# Reading the interface of a minibinder and an acetyltransferase

The starting design is a helical minibinder of 64 residues that rests mainly against loops of its target, a Fructilactobacillus acetyltransferase of the isoleucine patch superfamily.

Target sequence, possibly one domain of the protein: MTSDIFKEALNGGTFDFRKPDFQPFFEVHDQKAKLLMEFNNEDDPDKQHELLEKITGRDVPDNVMVFPPLKTDFGGHIFLKSGVLINTDCLFDDFGGVYLDENVLIGPRVSLITANHDQRPAYRDLVILKPIHIHKNAWIGTGAIILPGVTIGENAIVGAGSLVTKDVPANTTVIGDPAKPMKGK

Starting binder: GLLEELRAMSVEEMYEVIKEIAKEGKEAEETGEESEEYMENVSALAEFLEMTEEQAKQYIKKQG

Folding the sequences together gives this model.
Amino acid sequence: MTSDIFKEALNGGTFDFRKPDFQPFFEVHDQKAKLLMEFNNEDDPDKQHELLEKITGRDVPDNVMVFPPLKTDFGGHIFLKSGVLINTDCLFDDFGGVYLDENVLIGPRVSLITANHDQRPAYRDLVILKPIHIHKNAWIGTGAIILPGVTIGENAIVGAGSLVTKDVPANTTVIGDPAKPMKGK
Amino acid sequence: GLLEELRAMSVEEMYEVIKEIAKEGKEAEETGEESEEYMENVSALAEFLEMTEEQAKQYIKKQG
């Protein structure tokens, strides 16, 4: 299979979405956009869970909770382990892969972004994908923005409103724009 | 109160507390009566996790 763009996206790198190889992405995107509209208008938690499994394309552990609205550019590369909470108004630009380990807490209005564009004008049509990994028991505070390729360590805390541009070590609290470690308090 | 305790806990410890609260929620569903203690715990959790009390009840139920 020379053009499994979904698998290739998870490995990261630079991609030209105008190539015919990416037509399946846009078809899946349009399909999932309809599912997201259904999810965002559903108030029954069991039906929300079923829709979430269709959006992600895989089984989701029974104790995962995602409160609408949810916004995604893709939806199919959100990987959720047991106990994850995703609060309201979160954005998942997830084509590059967003991996949330056990008991990760995502506060309201958090943005998880795996895609960027090449900043050089001649190459701006290129999409640069890097995965996000958030390890177990991490807590991402309200309104935080996590940039492509960031790893958030086990038990780490990202303070509300932070812009996280670099990896966060385990057991570390970061805050600010750009986010920096707080003194160990 | 519970809110102060939640602020001092690890996420892992918080989940164990939520499972205990879920037992109270299951009892309330079965009897149709929510105890004052249960609703105080729901309110504290809702404030701590920045959600509505209804959302907190749904979340607690999923953890039990």

Binder helices 2 and 3 cover the target's L105 and W139. Binder L49 and E50 make backbone hydrogen bonds to target N87, while binder M51 and helix 4 together cover the target's hydrophobic M65, F67 and L85.

All structures and binding changes here are computed predictions, not measurements. Each mutant is compared with its parent, the best design so far.

## 1. K62N

Binder K62 lies against target M65 and hydrogen-bonds to the backbone of target D62. What happens with asparagine here?

The calculation disfavors it. N62 touches only target N63, and nearby contacts rearrange. Asparagine is probably too short to do both of lysine's jobs.

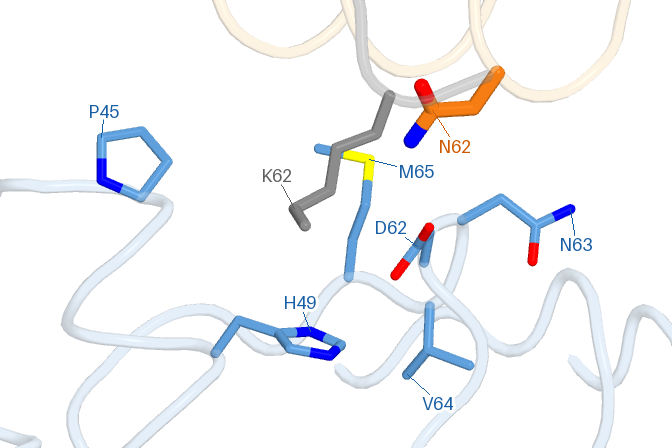
K62N (old side chain gray, new orange) with target P45, H49 and D62 through M65 in blue. Only one of the repeated predictions is pictured each time, with dashes for its possible hydrogen bonds; the description keeps to bonds found in a majority of the models.

## 2. Y59E

Binder Y59 rests on target M65 and L85. How does glutamate fare in its place?

It is strongly disfavored, and the mutant cannot be placed reliably on the target. A likely cause is the cost of burying a charge among hydrophobic residues.

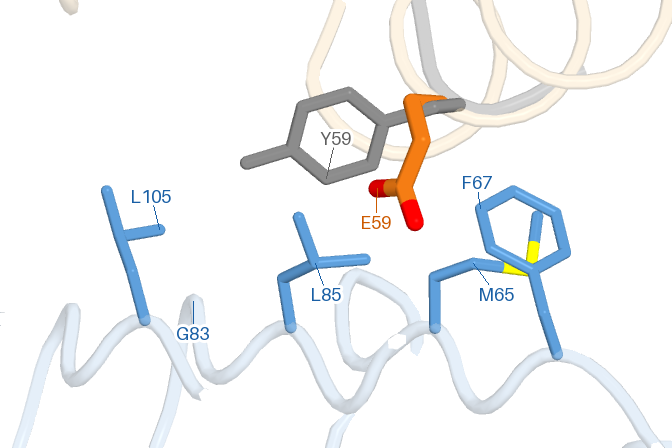
Y59E, overlaid on the parent's pose, with target M65, F67 and L85.

## 3. M51I/Q63M

Binder M51 touches target F67 and L85, and binder Q63 hydrogen-bonds to the target backbone at N63. What follows from isoleucine and methionine, respectively?

The pair is disfavored. I51 keeps F67 but loses L85, while M63 gives up the hydrogen bond and only grazes N63. Either mutation could be responsible.

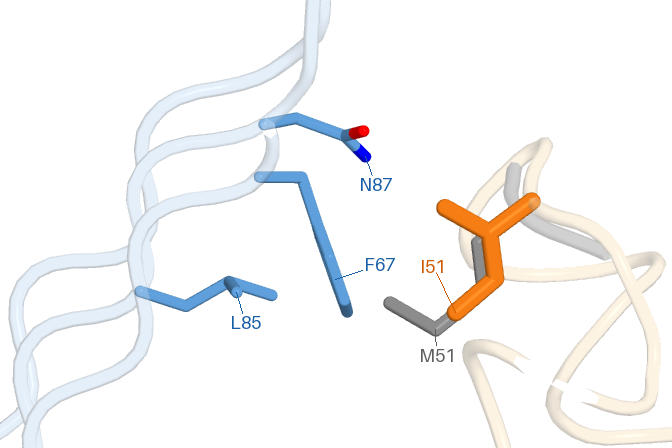
M51I beside target F67, L85 and N87.

## 4. Y59M

What if methionine replaces the binder's Y59 ring on target M65 and L85?

The calculation disfavors this mutant. M59 holds L85 but misses M65, suggesting that the site needs breadth as well as hydrophobicity.

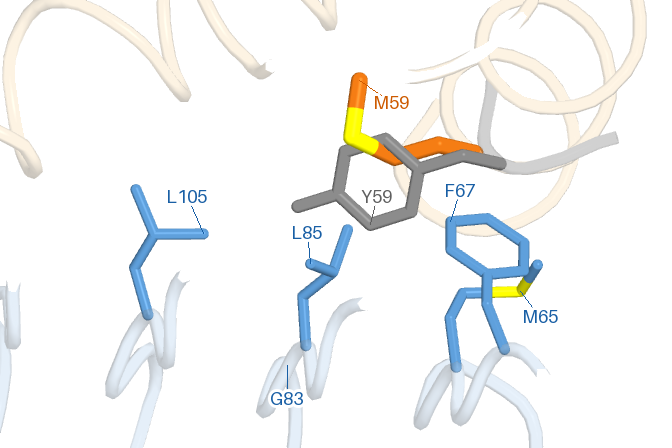
Y59M near target M65, F67 and L85.

## 5. Y15Q/Q55R

Binder Y15 touches target N103 and L105 and hydrogen-bonds to the target's G83 backbone, while binder Q55 touches target F67. How do glutamine at 15 and arginine at 55 compare?

They are favored, and this mutant becomes the parent. Q15 retains only N103, but R55 keeps F67 and adds a hydrogen bond to the target's P68 backbone. Binder K62 also picks up target N63. Arginine's reach may explain the gain, though neither mutation is tested alone.

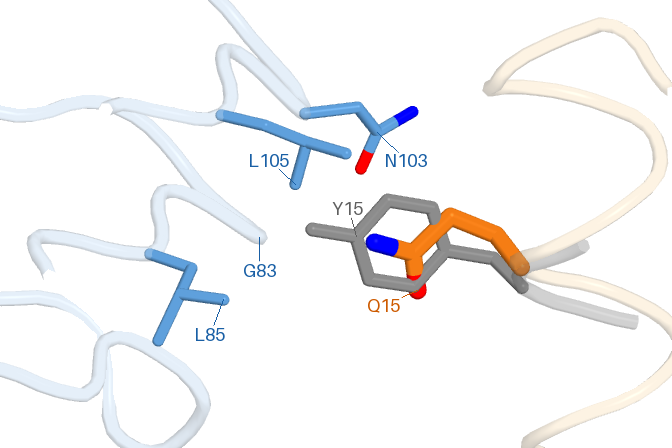
Y15Q with target G83, L85, N103 and L105.

## 6. M14E

Binder M14 leans on target L105. What does glutamate do here?

The mutation is heavily disfavored. E14 hardly reaches L105, and binder V11 loses that contact. A carboxylate is presumably a poor neighbor for this hydrophobic surface.

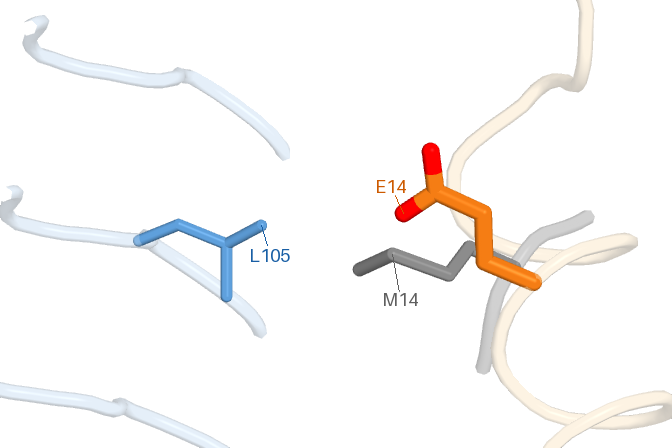
M14E next to target L105.

## 7. F48L/Q63M

Binder F48 sits against target W139, and binder Q63 bonds to the target's N63 backbone. What comes of leucine at 48 with methionine at 63?

The calculation is about indifferent, so the parent stays. L48 still meets W139, M63 trades the hydrogen bond for contact with target G83, and binder M14 leaves target L105. The mutations could be individually neutral or could cancel.

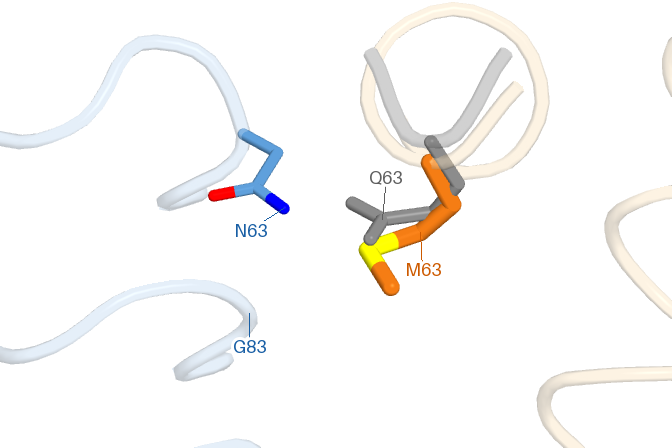
Q63M with target N63 and G83.

## 8. L49G

Binder L49 hydrogen-bonds to target N87 through its backbone. Does removing the side chain matter?

Yes, glycine is strongly disfavored. The bond survives, but binder M51 loses target L85. Leucine may fill space and steady helix 3 in a way flexible glycine cannot.

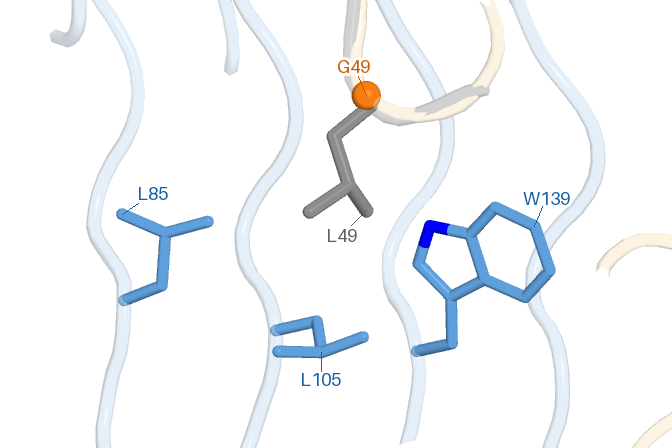
L49G among target L85, L105 and W139.

## 9. M51I/Y59W

In the parent, M51 touches target F67 and L85, and Y59 touches both plus target M65. How do isoleucine at 51 and tryptophan at 59 perform?

The calculation disfavors them. I51 loses L85, while W59 exchanges F67 for target V84. Both mutants containing M51I fall behind, which casts suspicion on the shorter, branched side chain without isolating it.

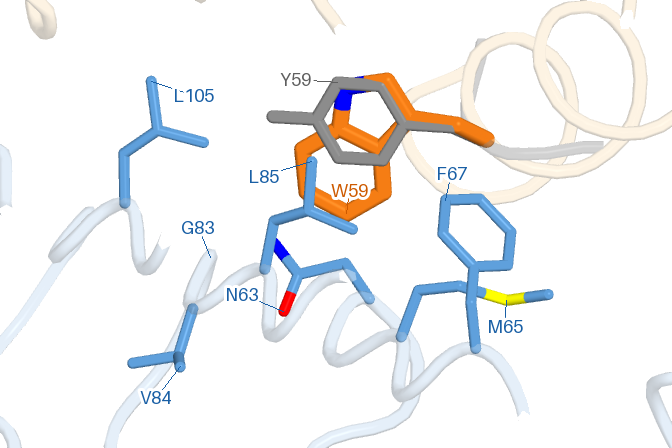
Y59W with target M65, F67, V84 and L85.

## 10. L49S

What happens when serine replaces binder L49, whose backbone bonds to target N87?

Serine is sharply disfavored, and no dependable bound arrangement emerges. Taken with glycine, this suggests that the position needs some hydrophobic bulk.

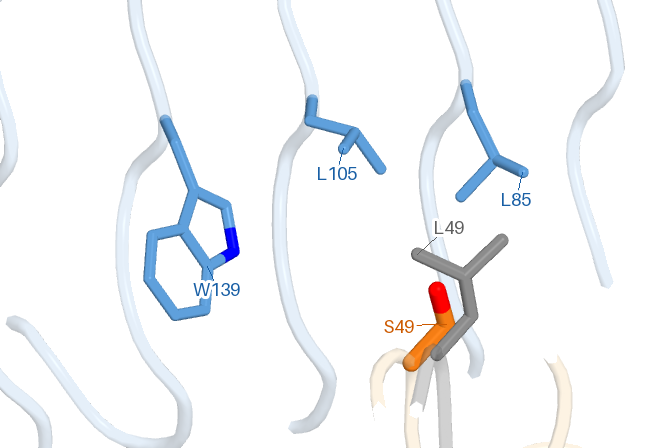
L49S near target L85, L105 and W139.

## 11. F48L

Binder F48 contacts target W139. What does leucine do on its own?

The calculation favors it, and F48L joins the parent. L48 stays on W139, and binder M14 shifts from target L105 to W139. The smaller side chain may let the binder settle around the tryptophan. By comparison, Q63M appears to have canceled this benefit in mutant 7.

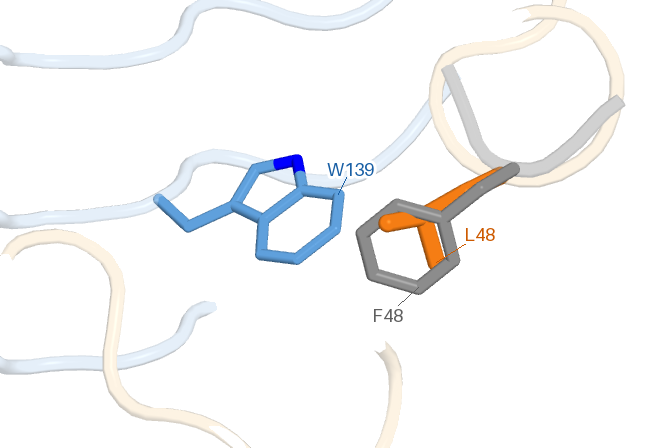
F48L against target W139.

## 12. V11I/Y59H

Binder V11 now nestles among target N103, L105, N137 and W139, while binder Y59 spans target M65, F67 and L85. What results from isoleucine at 11 and histidine at 59?

The combination is strongly disfavored. I11 loses N103, H59 keeps only L85, and binder M14 leaves W139. A new hydrogen bond from binder E12 to target N137 apparently cannot offset the lost packing. The blame cannot be assigned to either mutation alone.

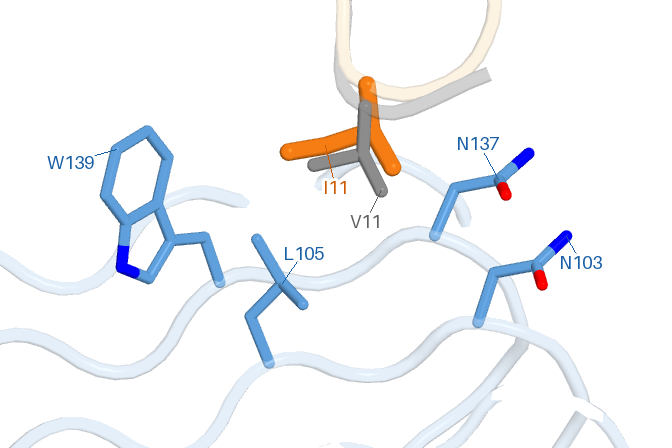
V11I with target N103, L105, N137 and W139.

## 13. K62W

Binder K62 bonds to the target's D62 backbone and touches target N63 and M65. How does tryptophan compare?

It is disfavored. W62 touches all three and extends to target P45 and H49, but the hydrogen bond disappears and binder Y59 loses target F67. Those interactions seem to be worth more than the wider coverage.

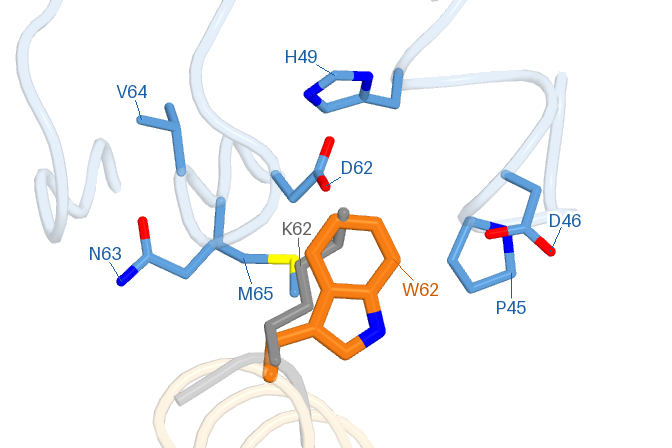
K62W with target P45, H49, D62, N63 and M65.

## 14. V11L

Binder V11 contacts target N103, L105, N137 and W139. What difference does leucine, one carbon larger, make?

The calculation strongly disfavors it. L11 loses only N103, so the contacts hardly explain so large an effect. The site may be too snug for a longer side chain.

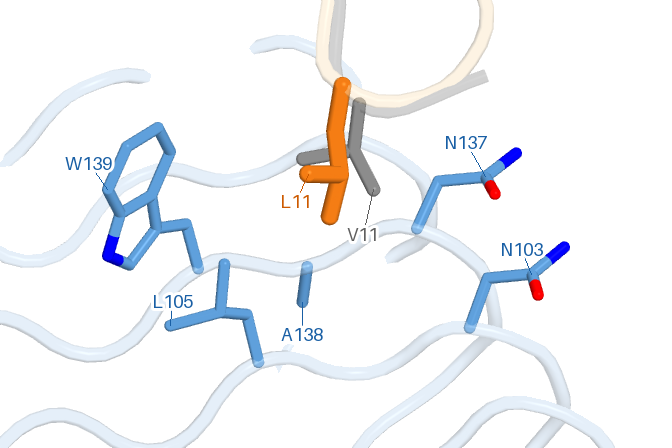
V11L amid target N103, L105, N137 and W139.

## 15. L49Y

In this parent, L49 touches target W139 and makes its backbone bond to target N87. What does tyrosine bring?

This mutant is heavily disfavored. Y49 keeps both interactions and adds target L105, but binder V11 loses L105 and W139, and binder M14 loses W139. The ring probably crowds its neighbors off the target.

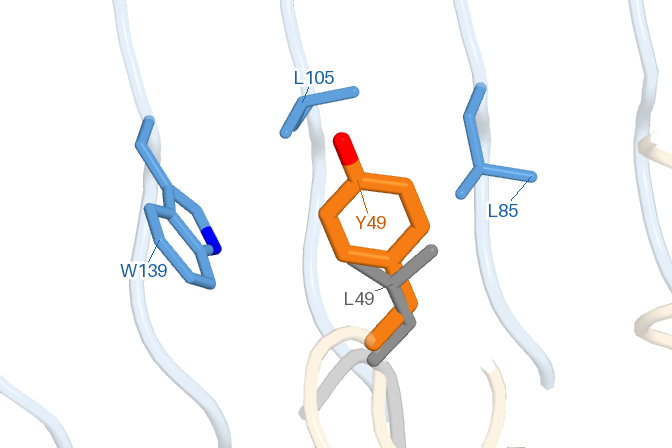
L49Y beside target L85, L105 and W139.

## What the target wants

The best design is mutant 11, carrying Y15Q/Q55R/F48L. The calculation strongly favors it over the start, and its interface is predicted with confidence.

Final binder: GLLEELRAMSVEEMQEVIKEIAKEGKEAEETGEESEEYMENVSALAELLEMTEERAKQYIKKQG

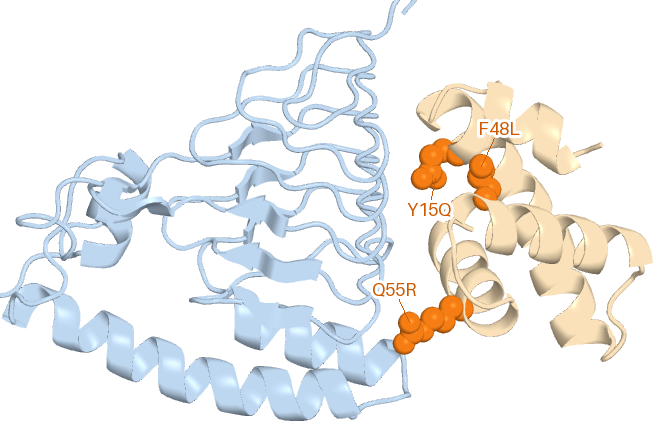
The final complex, with the target pale blue, the binder pale orange and the side chains changed by Y15Q/Q55R/F48L as orange spheres.

Around target L105 and W139, the predictions favor closely fitted hydrophobic binder residues: compact valine at 11, methionine at 14, and leucines at 48 and 49. Over target M65, F67 and L85, they favor tyrosine at binder position 59 and, less certainly, methionine at 51.

The preferred design also hydrogen-bonds to the target's backbone through the long polar side chains of R55, K62 and Q63, although R55 is tested only together with Q15. The backbones of binder L49 and E50 hold target N87, and E50, never mutated, also touches target P108 and bonds to target T142.

The predictions argue against negative charge at binder positions 14 and 59, tiny residues or a bulky ring at 49, extra size at 11, and trading the hydrogen bonds at 62 and 63 for more contact surface.